Nanobody variants against a Zoogloeaceae phage regulatory protein

The target was a phage regulatory protein from Zoogloeaceae, or possibly one domain of it. The site took in a helix and the following loop in the first half of the chain, along with a helical stretch further on. The binder was a 112-residue nanobody, numbered sequentially rather than by an antibody scheme. All structures and changes in binding came from computation, not measurement.

Target sequence: MVSATLTAARAAQHAQLIRQIHTAKRDLGLDDDTYRLTLARFAAGKTSSKDCSAAELHAVVEHFHDSGWPRAGGARQKPLSPRQKKMWALWQTLADQGKVRNRRMAGLLGWIAGQTDNQVQRLEWLTPAQEHTLIESLKQWEAR

Starting nanobody: EVQLVESGGGLVQAGGSLRLSCVASGINFSINYMAWYRQPPGNERDWVATILRSTIYYADSVKGRFTVSRDNAKNTLYLQMNSLEPEDTATYYCWDILKRIWGQGTLVTVSS

Structure prediction before any mutation:
Amino acid sequence: MVSATLTAARAAQHAQLIRQIHTAKRDLGLDDDTYRLTLARFAAGKTSSKDCSAAELHAVVEHFHDSGWPRAGGARQKPLSPRQKKMWALWQTLADQGKVRNRRMAGLLGWIAGQTDNQVQRLEWLTPAQEHTLIESLKQWEAR
Amino acid sequence: EVQLVESGGGLVQAGGSLRLSCVASGINFSINYMAWYRQPPGNERDWVATILRSTIYYADSVKGRFTVSRDNAKNTLYLQMNSLEPEDTATYYCWDILKRIWGQGTLVTVSS
């Protein structure tokens, strides 16, 4: 039995998540196509935030944090560089293709660790030469 | 410009099957990011399925009964509808997510 107080709290949480998602879209500079694809990727194909569950909206918020959207009151986080954004976009496409199981940043970092003999655990540790090599590898993988 | 044309609708008895087609044409076309929607008579459009390359999502009301497939050589998206029920009666539309283009629709009527 859900009380009126718990129902109001759930509705408030849902509304807060929608506001966060719209703020993140604006802060990250996402066009409508990228935004709608992001929703579909994390919300079982839904393309409007009003149709998404709170759990799905939370997954979208976490994806935006992976994409460089800062956390309030948390550890400092830098925006992704243009090359890092390219790698991230390629990773999302590979996940759409069913070629990678974890579309989250942990999945990409796990792959990068394997490619760099476990020397790189964060995107900002990559040298420009490493970024170039990894982007070309991702492009080749996407095209296969 | 991308154009979407649905076909395959018709009258079918409850329990029956239909396969809908959505033929897409246009310069730089891709059927990699598509959706199926339906609009029951007098109602708003309802989401049916979404296609993100190899990943396909279905609405709960159609899971296990409807299957999406495609033929990239023909630029055609398919919706196989099995175990049809009267509440599946609707005009069915395909939707291009990236270009935000609807097809003209194909009517499916399921009689009891």

In the starting model, the binder's Y33 in CDR1 reached target L37 and D96. CDR2 spanned the target's A40 to G45 stretch and its helix around D96, while framework W47 lay against target A44 and G45. CDR3 sat beside target D32, D33, R36 and L37. Each variant was built on and compared with the parent sequence, meaning the best design up to that point. Substitutions always refer to the binder.

With R100A installed in CDR3, the nanobody was predicted to be a far superior binder. The arginine had formed a salt bridge with target D32, but it also held a positive charge close to target R36. Alanine only grazed R36, and the binder's I97 gained contact with that residue. Relief of repulsion or crowding near R36 probably outweighed the lost salt bridge. This variant became the parent sequence.

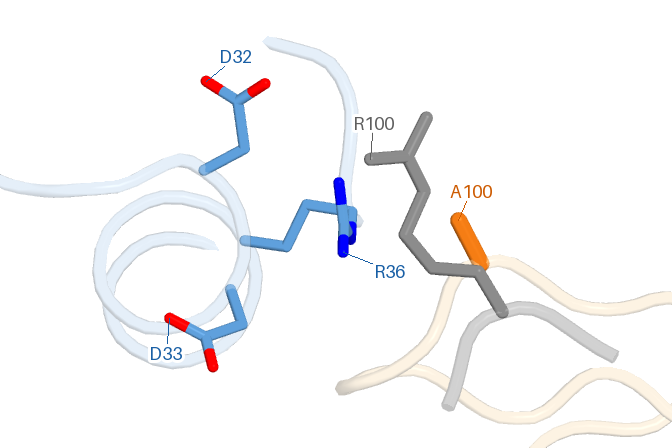
R100A beside target D32, D33 and R36, with the old side chain in gray, the new one in orange and target residues in blue. Each close-up shows one of several predicted models, with close polar atoms joined by dashes; the text follows the consensus of the predictions, so the two can differ.

Had Y33W/T50D/L52W/I97S been adopted, predicted binding would have been severely compromised. In the parent sequence, the binder's Y33 hydrogen-bonded to target D96, T50 to the backbone of target G45, and I97 to target R36 through its own backbone, while L52 rested against target A40 and R41. The variant could not be placed reliably on the target. Added bulk, a new charge and a lost hydrophobic side chain were all plausible causes, but none was isolated. The set was dropped.

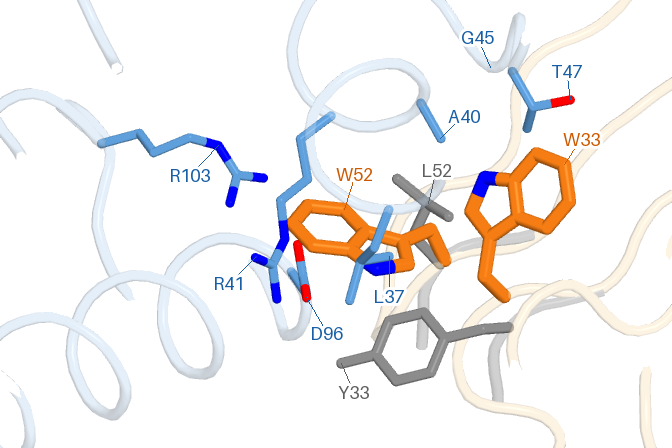
Y33W and L52W laid onto the earlier design's pose, with target L37, A40, R41, G45, T47, D96 and R103.

A100L was likely a major setback for binding. The alanine had made only marginal contact with target R36, and with leucine the model gave no dependable binding geometry. Leucine is uncharged, so simply avoiding a positive charge here was not enough, and size may have mattered too. Alanine was kept.

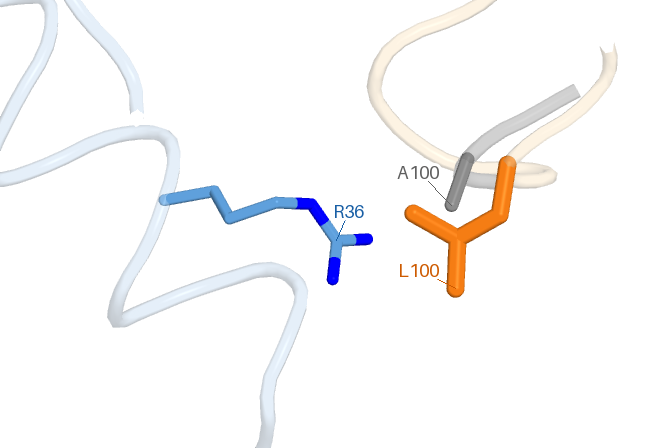
A100L next to target R36.

Our calculations indicated that A100P disfavored complex formation. Proline pressed more closely against target R36 than alanine had, but the binder's L98 lost contact with target D33. In CDR2, S54 traded its backbone-to-backbone hydrogen bond with target D96 for another bond to the same backbone. The ring's bulk or rigidity may have shifted CDR3, and the substitution was not kept.

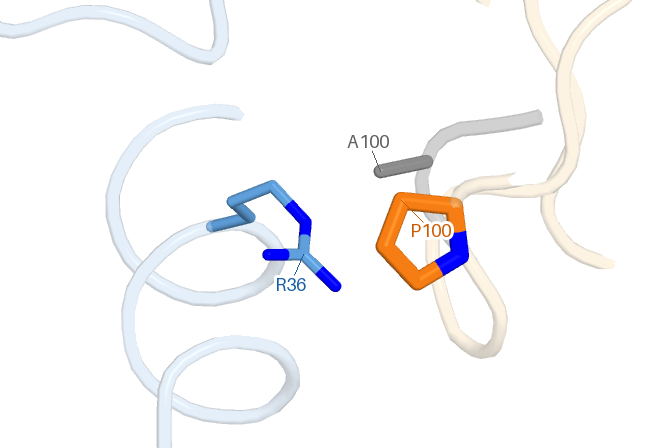
A100P next to target R36.

For A100N, predicted affinity went sharply down. Asparagine also made fuller contact with target R36, while the binder's I97 lost its side-chain contact with R36 and L98 lost target D33. Arginine, leucine, proline and asparagine had all fared worse than alanine, which suggested that a larger residue here interfered with the seating of CDR3. The parent sequence was unchanged.

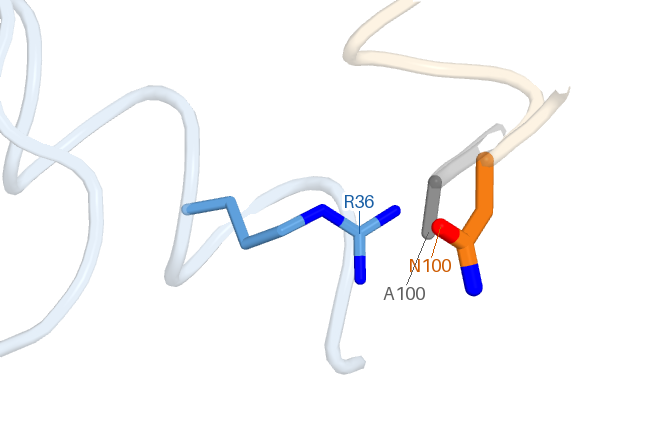
A100N next to target R36.

Carrying N28T/L98K, the nanobody was expected to be a superior binder. Position 28 in CDR1 had no lasting contact with the target as either residue. In CDR3, lysine kept the leucine's contacts with target D33 and L37 and its backbone hydrogen bond to target R36. A lysine can lie along a hydrophobic neighbor while offering a positive charge to an acidic patch, but no salt bridge appeared, and the unchanged contacts did not explain the gain. Both substitutions entered the parent sequence, with neither tested alone.

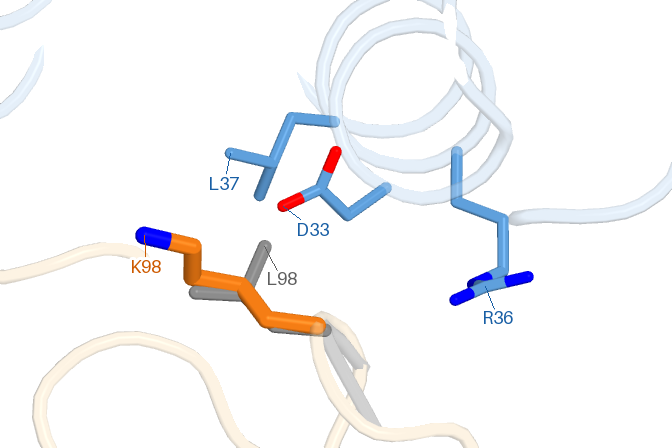
L98K with target D33, R36 and L37.

If K99R were made alone, predicted binding would have been essentially untouched. Lysine and arginine at this CDR3 position both just brushed target R36. Exchanging one long, positive side chain for another at the edge of the interface apparently mattered little, and the parent sequence stood.

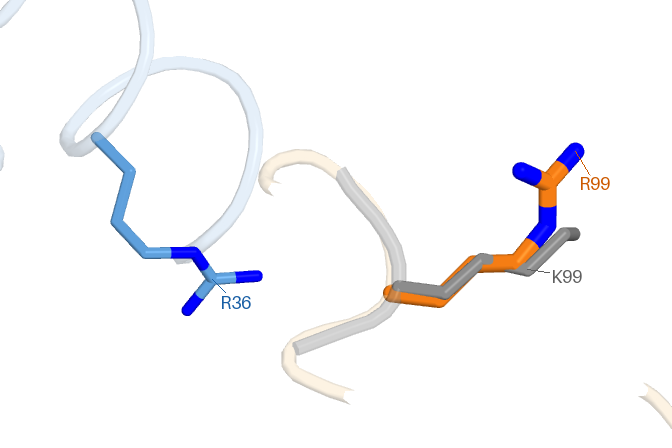
K99R next to target R36.

F29S/N32K/R53K/K99R was likely an improvement in binding. CDR1 positions 29 and 32 made no persistent target contact before or after, and position 99 still only skimmed target R36. In CDR2, lysine at 53 stayed against target T93 and D96 but gave up the arginine's contact with target Q97 and its salt bridge with target E142.

Elsewhere, the binder's framework Y37 gained a hydrogen bond to target T47, and its W47 gained one to the backbone of target G45 while losing contact with A44. The binder's L52 now also reached target D96. A slight reseating against the target loop may have repaid the lost salt bridge, although no single substitution could be credited. All four were carried into the parent sequence.

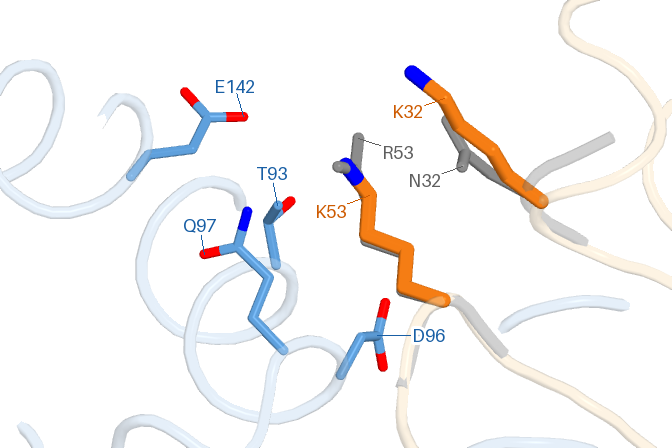
R53K and N32K, with target T93, D96, Q97 and E142.

Our calculations indicated that Y33Q/S54D strongly disfavored complex formation. The binder's Y33 had lain against target L37 and hydrogen-bonded to D96, and its S54 had paired backbones with D96 while touching target Q97. No convincing complex emerged for the variant. Glutamine lacks the aromatic face that suited L37, and aspartate would put a negative charge near D96, so either could have been responsible. Both were discarded.

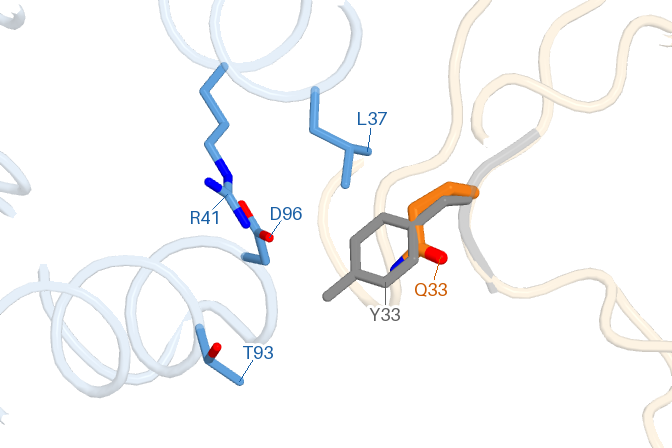
Y33Q with target L37, R41, T93 and D96.

With L52Y/T55L/Y57S/A100P, predicted affinity fell steeply. In the parent's CDR2, L52 fitted among target A40, R41 and D96, T55 hydrogen-bonded to the backbone of target A95 and D96, and Y57 covered target A44 and G45. The variant's position on the target was uncertain. It enlarged residue 52, removed the hydroxyl at 55 and the ring at 57, and included a proline already unfavorable on an earlier parent. The causes could not be separated, and nothing was retained.

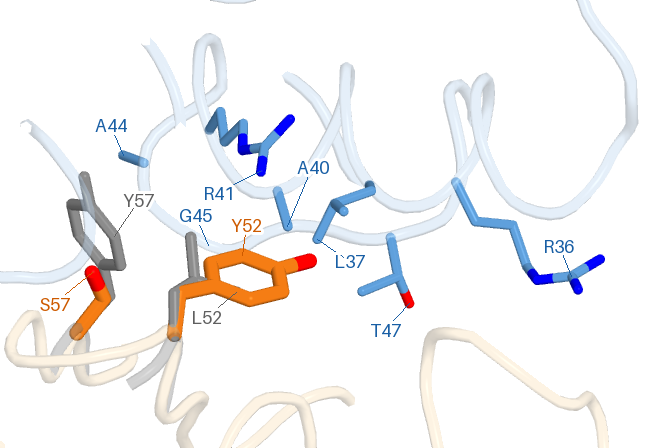
L52Y and Y57S laid onto the earlier design's pose, with target R36, L37, A40, R41, A44, G45 and T47.

Once I31T/K53R/I97L/K98L was installed, the nanobody was modelled as a far inferior binder. Position 31 in CDR1 remained without a stable target contact, and arginine at 53 recovered target Q97 and the salt bridge with E142. In CDR3, however, leucine at 97 lost the isoleucine's side-chain contacts with target R36 and L37, keeping only target T47 and the backbone hydrogen bond to R36. Leucine at 98 touched target L37 but lacked the lysine's backbone bond to R36.

The binder's W47 also lost its hydrogen bond to target G45 and regained A44. The looser hold around R36 and the loop may have driven the decline, which the restored salt bridge did not offset. The parent sequence was kept.

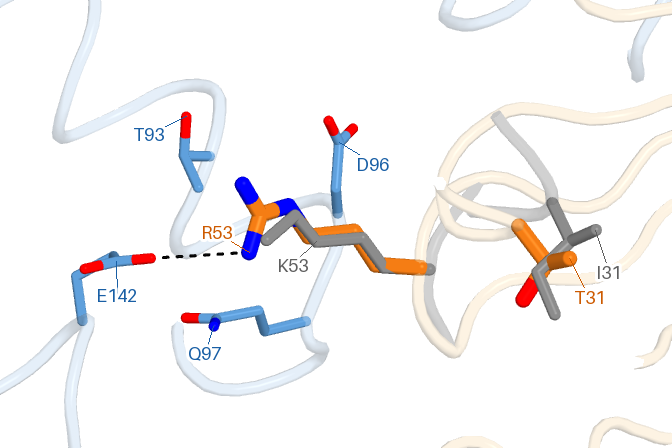
K53R and I31T, with target T93, D96, Q97 and E142.

Were Y57H made in CDR2, predicted binding would have been compromised. Histidine still lay against target A44 and G45, and the binder's W47 regained A44, but its T55 lost the hydrogen bond to the backbone of target A95. Alanine and glycine leave a fairly flat surface, which the smaller, more polar ring probably covered less well. Tyrosine stayed.

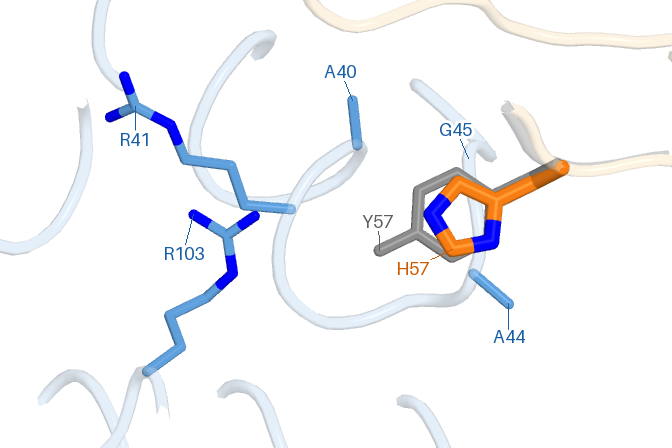
Y57H with target A40, R41, A44, G45 and R103.

T50L/L52T/Y57W/W95S was likely a large setback for binding. The substitutions removed the binder's T50 hydroxyl beside the target G45 backbone, shortened L52 at target A40 and R41, and enlarged the ring over target A44 and G45. They also took away the CDR3 tryptophan that had rested against target R36 and T47. The calculation did not settle on a trustworthy complex, so the loss could not be traced to one position. The variant was set aside.

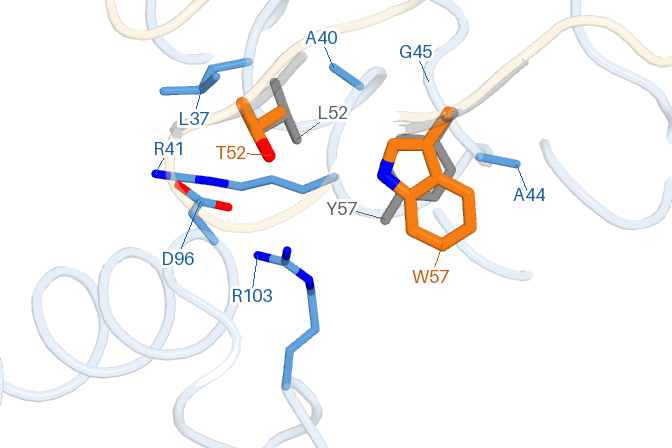
Y57W and L52T laid onto the earlier design's pose, with target L37, A40, R41, A44, G45, D96 and R103.

Our calculations indicated that Y33F/I97L heavily disfavored complex formation. Phenylalanine lacks the hydroxyl through which the binder's Y33 had bonded to target D96, and leucine moves the branch point of the side chain that had fitted against target R36, L37 and T47. No reliable binding mode was found. I97L had retained a defined pose in another combination, which cast some suspicion on the missing hydroxyl without isolating it. Neither substitution was kept.

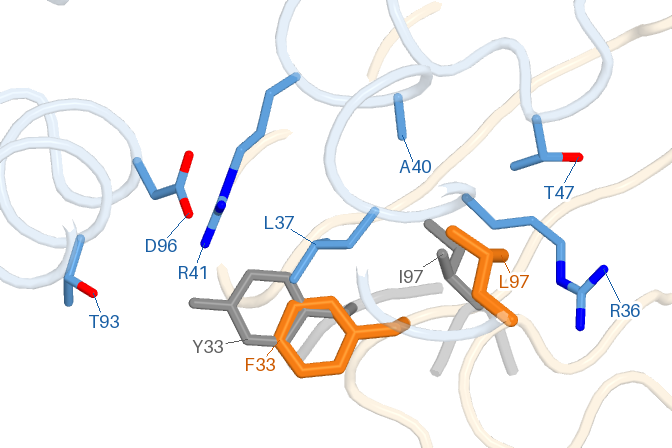
I97L and Y33F, with target R36, L37, A40, R41, T47, T93 and D96.

For Y33W alone, predicted affinity was down. Like tyrosine, tryptophan lay against target L37 and donated a hydrogen bond to target D96, so the contacts did not account for the decline. Its larger ring and differently placed donor may have fitted less well. Tyrosine was retained.

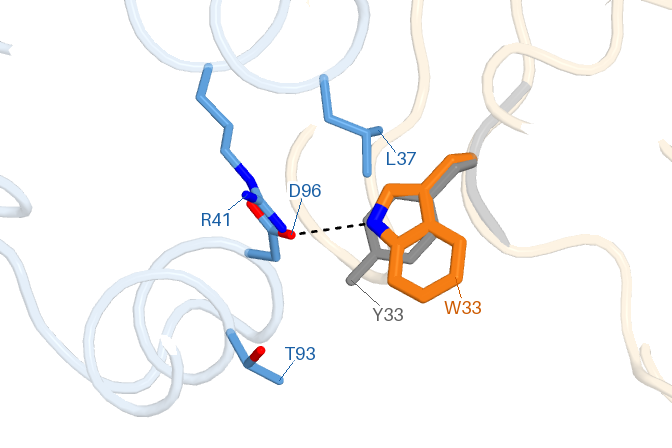
Y33W with target L37, R41, T93 and D96.

The best design overall carried N28T/F29S/N32K/R53K/L98K/K99R/R100A. It was predicted to bind far better than the starting nanobody, with a confidently modelled interface.

Final nanobody: EVQLVESGGGLVQAGGSLRLSCVASGITSSIKYMAWYRQPPGNERDWVATILKSTIYYADSVKGRFTVSRDNAKNTLYLQMNSLEPEDTATYYCWDIKRAIWGQGTLVTVSS

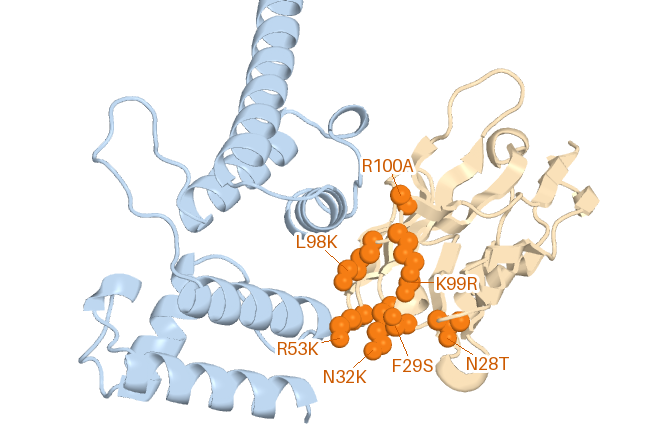
The whole final complex, with the target in pale blue, the binder in pale orange and side chains that differ from the start as orange spheres.

The predictions favored a binder that held three parts of this target together. Around target R36, they preferred a small alanine at binder position 100, the clearest gain from a single substitution. Next to it, the best design used W95 and I97 for hydrophobic contact, with backbone hydrogen bonds to R36 from I97 and K98. Along the target's A44 to T47 loop, tyrosine was favored over histidine at binder position 57, and the binder's Y37, W47 and T50 supplied hydrogen bonds. At target D96, tyrosine was preferred at binder position 33, offering a hydroxyl while its ring lay against target L37. The binder's L52, K53, S54 and T55 surrounded D96, with the last two bonding to its backbone.

Support for the binder's T50, L52, S54, T55, W95 and I97 was less direct, since they were changed only in combinations, and its Y37 and W47 were never varied. The predictions argued against anything larger than alanine at 100, against replacing either tyrosine at 33 or 57, and against remodelling several central contacts at once. Salt bridges to target D32 and E142 appeared dispensable, as the best design had neither.